Engineer: The target is a RelE/ParE family toxin from a type II toxin-antitoxin system in Raoultibacter, possibly just one domain: MTVVKRTGTFNENVLAKVDSIRVLNEIERKIILLETVPSLGANDLPASIQHRFGTNVRRIVCPPFLIIYEYFEDADVVIVYDLIHGRQAY

The starting nanobody is: QVQLQESGGGLVQAGGSLRLSCAASGSISSFLALGWYRQAPGKQRELVAAILRSGKTEYANSVKGRFTISRDNAANTVYLQMNSLKPEDTAVYYCNVRLYGRDGGTANYWGQGTQVTVSS

Where does it sit?

Analyst: On a largely helical patch spanning target Asn11 to Glu28. Its CDR2 covers the loop around Asp19 and neighboring Ile21, CDR1 meets Leu15 and Leu24, and CDR3 reaches Leu15, Asn25 and Glu28. Numbering is sequential along each chain; here, residues numbered up to 28 are the target's and higher ones the nanobody's. Every structure and binding effect is a computer prediction, not a measurement.

Engineer: Nanobody Glu58 lies against target Ser20 and Ile21, hydrogen-bonding to the Ile21 backbone. What does Glu58→Leu do?

Analyst: Predicted binding is reduced, and no reliable pose emerges. Leucine's side chain cannot make that hydrogen bond, which may explain it.

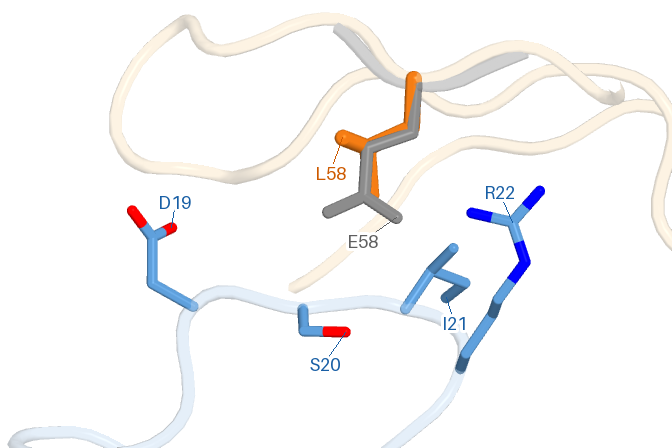
Glu58→Leu overlaid on the earlier pose near Ser20 and Ile21, with the old side chain gray, the new orange and target residues blue. In every panel, a dashed line is a polar contact in that particular model; a bond that most other predictions lack is treated as absent in the text.

Engineer: And Glu58→Gln, at the same spot?

Analyst: Predicted binding is essentially unchanged, so Glu58 stays. Glutamine keeps the bond to Ile21, suggesting that hydrogen bonding matters more here than charge.

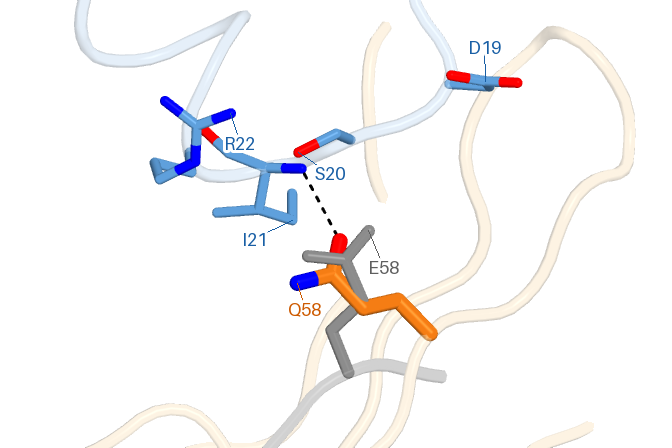
Glu58→Gln beside target Ser20 and Ile21.

Engineer: Gly104 in CDR3 only grazes target Asn11. What about Gly104→His?

Analyst: This candidate is predicted to bind better and becomes the working design. Histidine also just brushes Asn11, but the Arg102 backbone gains a hydrogen bond to it. The effect may be indirect, through the loop's shape.

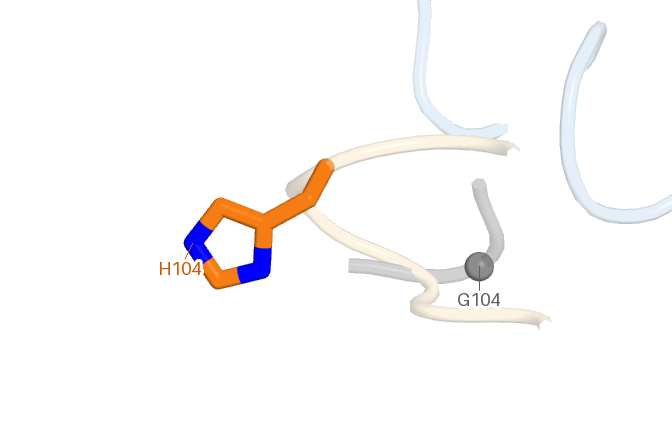
Gly104→His, with the old binder overlaid on the new pose and no target residue close enough to draw.

Engineer: Arg53 in CDR2 rests on target Leu15. Arg53→Ala?

Analyst: Predicted binding improves, and the swap is kept. Alanine still meets Leu15, while Ser54 gains a backbone-to-backbone hydrogen bond with that residue, though some polar contacts elsewhere disappear. A small side chain probably lets CDR2 settle closer.

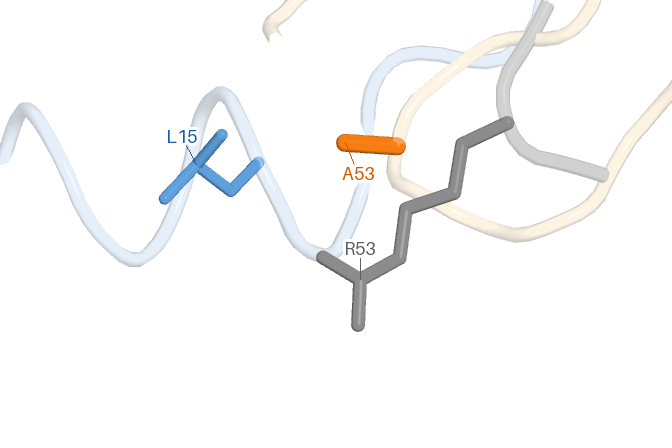
Arg53→Ala beside target Leu15.

Engineer: With Ala53 now against Leu15, how does Ala53→Trp fare?

Analyst: It is predicted to bind far worse. Tryptophan touches Leu15 and bonds to its backbone, but Ser54 loses its own bond there. The bulky ring plausibly props the loop away.

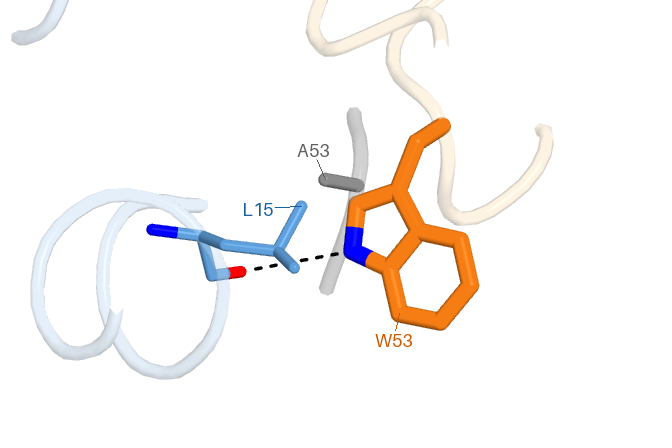
Ala53→Trp beside target Leu15.

Engineer: Leu32 contacts target Leu15, while Arg98 hydrogen-bonds to Asn25 and forms a salt bridge with Glu28. What about Leu32→Gly + Arg98→Glu?

Analyst: Predicted binding falls sharply, with no trustworthy pose. Glycine removes a hydrophobic side chain and glutamate could repel Glu28, but this candidate cannot separate those effects.

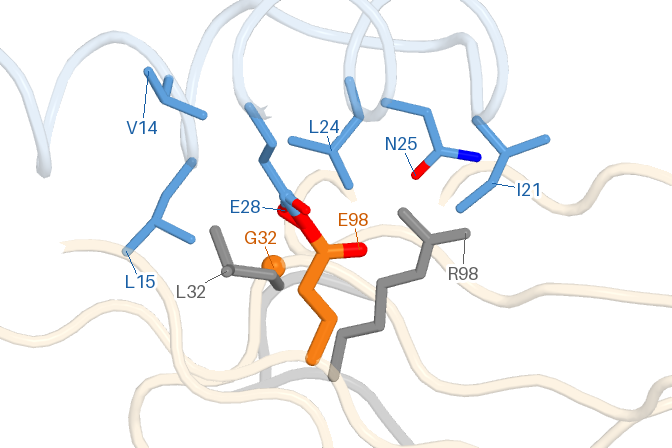
Leu32→Gly + Arg98→Glu near target Leu15, Leu24, Asn25 and Glu28.

Engineer: Phe31 skims Leu15, which Leu32 presses against. Phe31→Leu + Leu32→Val?

Analyst: The pair is predicted to bind worse. The pose shifts, Leu31 has no lasting target contact, and Val32 only brushes Leu15 and Leu24. The smaller side chains may underfill this hydrophobic patch, though neither can be singled out.

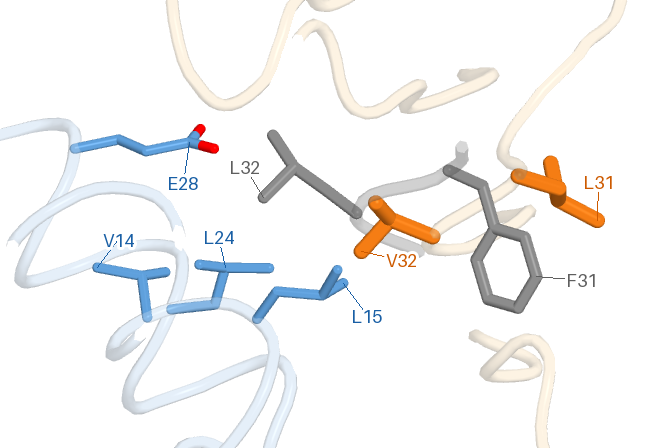
Phe31→Leu + Leu32→Val near target Leu15 and Leu24.

Engineer: Ser54 has that backbone bond to Leu15. What happens with Ser54→Thr?

Analyst: Predicted binding is improved, making this the working design. In place of the bond, threonine nestles against target Ala16, Lys17 and Asp19. Its extra methyl group likely fits the contour there.

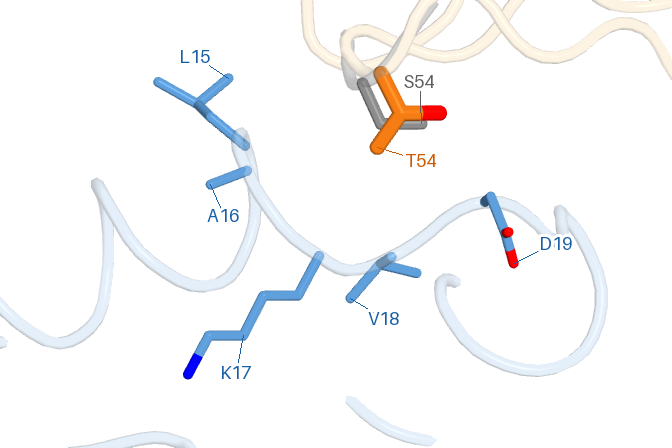
Ser54→Thr beside target Ala16, Lys17 and Asp19.

Engineer: Leu52 lies across target Asp19, Ser20 and Ile21. Leu52→Asp?

Analyst: A large reduction in binding is predicted, and the pose becomes uncertain. The swap probably costs nonpolar packing while putting a negative charge beside Asp19.

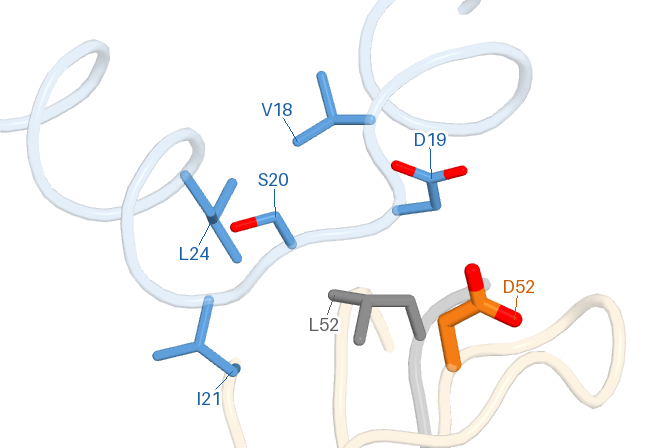
Leu52→Asp overlaid on the earlier pose near target Asp19, Ser20 and Ile21.

Engineer: Tyr100 leans on target Asn11 and Leu15 and hydrogen-bonds to the Asn11 backbone. Tyr100→Asn?

Analyst: That is predicted to bind worse. Asparagine still touches Asn11 but loses the bond and the Leu15 contact, presumably because it lacks the ring's reach.

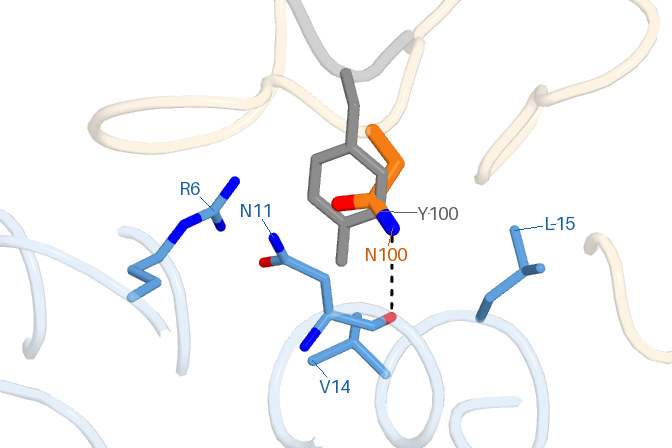
Tyr100→Asn near target Asn11 and Leu15.

Engineer: In the working design, Arg98 hydrogen-bonds to target Asn25. What about Arg98→Thr?

Analyst: Predicted binding is greatly reduced. Threonine makes no consistent contact with the target and seems too short to reach Asn25.

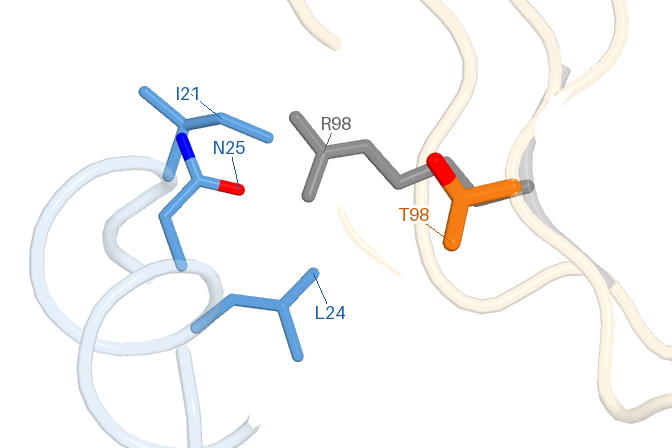
Arg98→Thr near target Leu24 and Asn25.

Engineer: Leu32 sits on Leu15, and Thr54 on Ala16, Lys17 and Asp19. Leu32→Ile + Thr54→Ile?

Analyst: This candidate is predicted to bind better, and both swaps carry forward. Ile32 touches Leu15 and Leu24, Ile54 keeps threonine's partners, and the His104 backbone gains a bond to Asn11. Snugger hydrophobic packing is plausible, but the credit belongs to the pair.

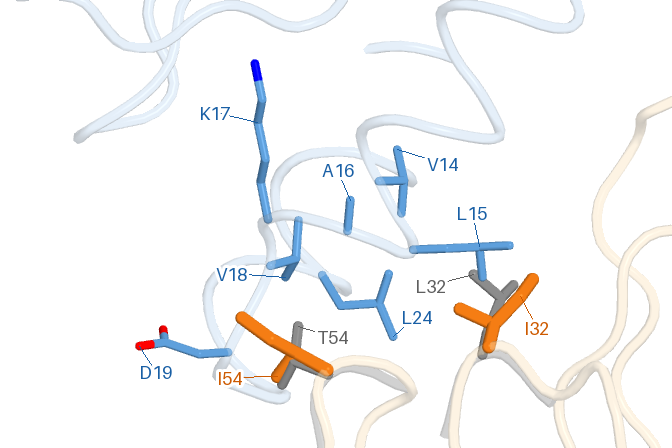
Leu32→Ile + Thr54→Ile among target Leu15, Ala16, Lys17, Asp19 and Leu24.

Engineer: Thr106 touches target Glu28 and hydrogen-bonds to it. Thr106→Pro?

Analyst: Predicted binding holds about level, so threonine stays. Proline contacts target Arg6 instead, and Arg98 forms a salt bridge with Glu28, perhaps offsetting the lost bond.

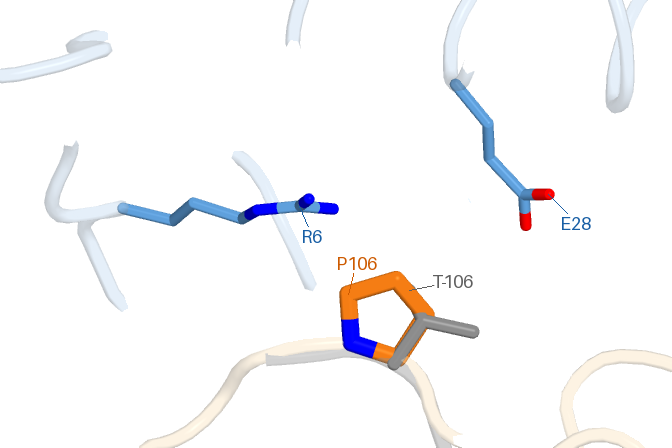
Thr106→Pro near target Arg6 and Glu28.

Engineer: Ile54 covers Ala16, Lys17 and Asp19, and His104 bonds to Asn11 through its backbone. What about reverting both, Ile54→Thr + His104→Gly?

Analyst: There is little predicted change in binding, and the working design stands. Threonine keeps Lys17 and Asp19, and glycine makes the same backbone bond. This hints that Ile32 drove the earlier gain, without isolating it.

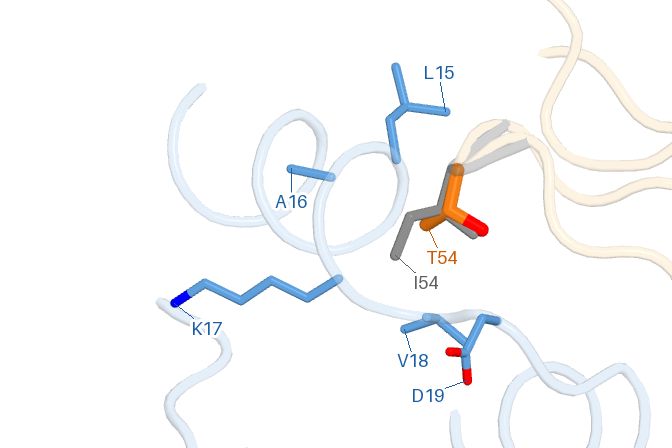
The Ile54→Thr swap near target Ala16, Lys17 and Asp19.

Engineer: Ala50 contacts target Ile21. Ala50→Thr?

Analyst: It is predicted to bind about as well and is not adopted. Threonine also meets Ile21, while Lys56 trades its salt bridge with Asp19 for a bond to that residue's backbone. There appears to be room for a slightly larger side chain.

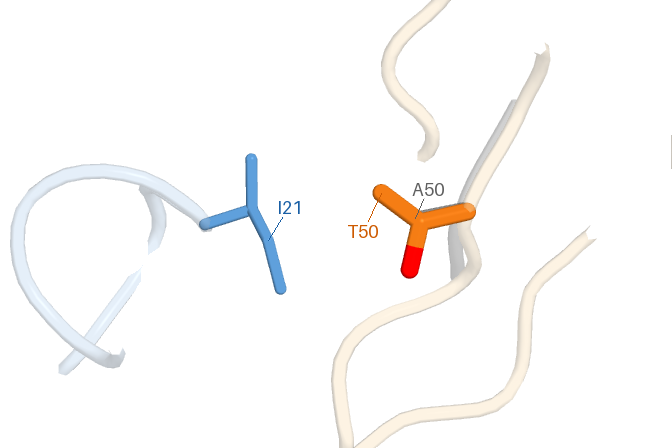
Ala50→Thr beside target Ile21.

Engineer: Leu52 now spans target Val18 through Ile21. Leu52→Gly?

Analyst: Predicted binding drops steeply, leaving no dependable pose. Glycine adds no charge, so this result and the aspartate one both point to leucine's packing as the likely requirement.

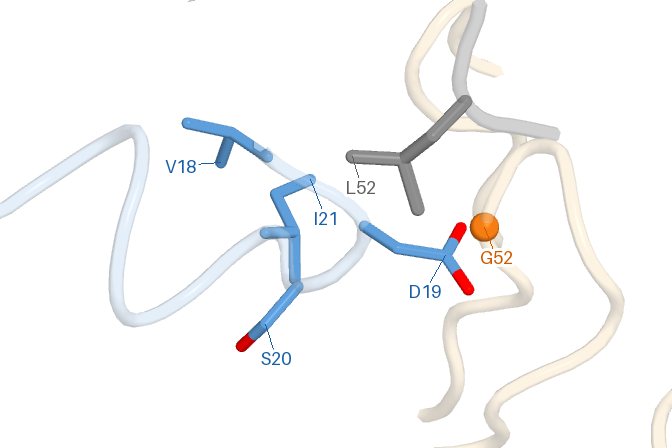
Leu52→Gly near target Val18, Asp19, Ser20 and Ile21.

Engineer: Phe31 still makes only glancing contact with Leu15. Phe31→Ser?

Analyst: Predicted binding is reduced. Serine grazes Leu15 too, so the contacts don't explain the loss.

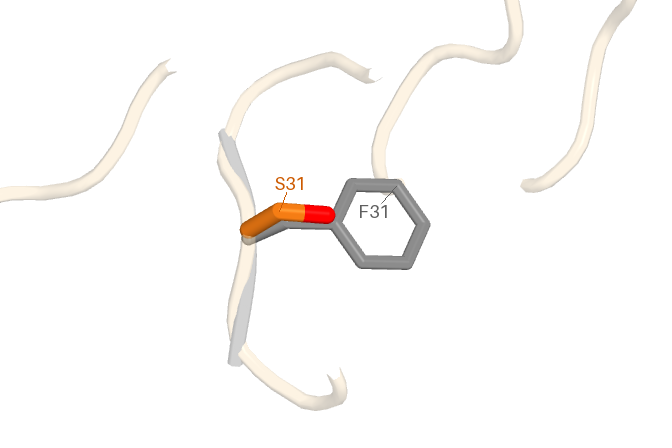
Phe31→Ser, with no target residue close enough to draw.

Engineer: Tyr100 still bridges Asn11 and Leu15, bonding to the Asn11 backbone. Tyr100→Glu?

Analyst: It is predicted to bind much worse, with no convincing pose. Like asparagine, glutamate lacks the ring, and its charge probably sits badly near Leu15 and Glu12.

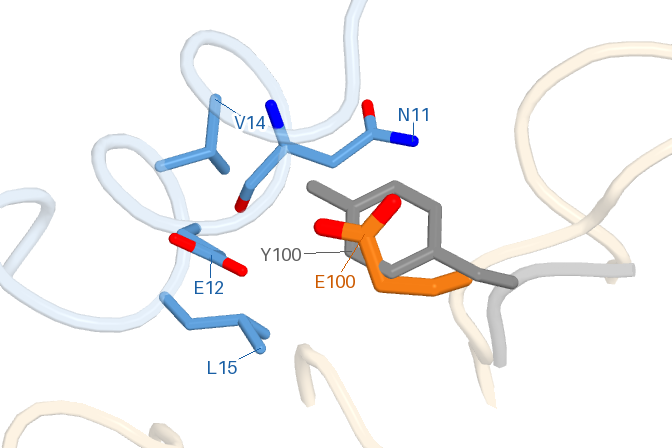
Tyr100→Glu overlaid on the earlier pose near target Asn11, Glu12 and Leu15.

Engineer: Which design comes out best overall?

Analyst: The one carrying Leu32→Ile + Arg53→Ala + Ser54→Ile + Gly104→His. It is predicted to bind far better than the start, with a confidently modelled interface. Its sequence is: QVQLQESGGGLVQAGGSLRLSCAASGSISSFIALGWYRQAPGKQRELVAAILAIGKTEYANSVKGRFTISRDNAANTVYLQMNSLKPEDTAVYYCNVRLYGRDHGTANYWGQGTQVTVSS

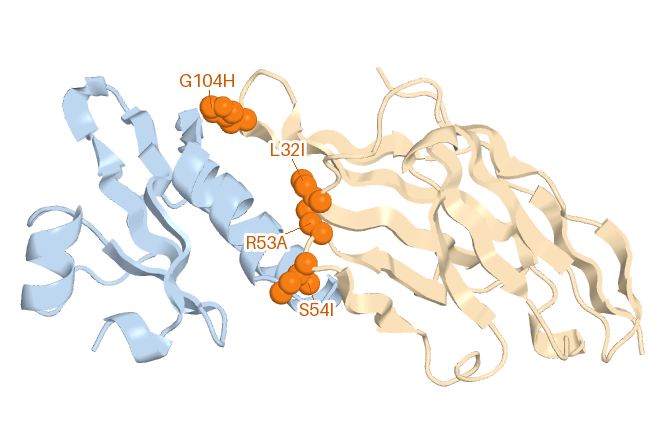
The final complex, with the target pale blue, the nanobody pale orange and side chains that differ from the start as orange spheres.

Engineer: So what does this target want from a binder?

Analyst: The predictions favor hydrophobic packing flanked by long side chains that form hydrogen bonds. Nanobody Leu52 covers target Val18 through Ile21, and Ile32 meets Leu15 and Leu24. Position 53 does best small, and position 54 with a branched threonine or isoleucine. Around them, Tyr100 spans Asn11 and Leu15, Arg98 reaches Asn25, and glutamate or glutamine at 58 bonds to the Ile21 backbone. Phe31 is worth keeping despite its slight contact, while positions 50 and 106 show some latitude, as does 104 in the final design.

The predictions argue against acidic residues at 52 or 100, shortened side chains at 31, 52, 98 or 100, bulk at 53, and leucine at 58.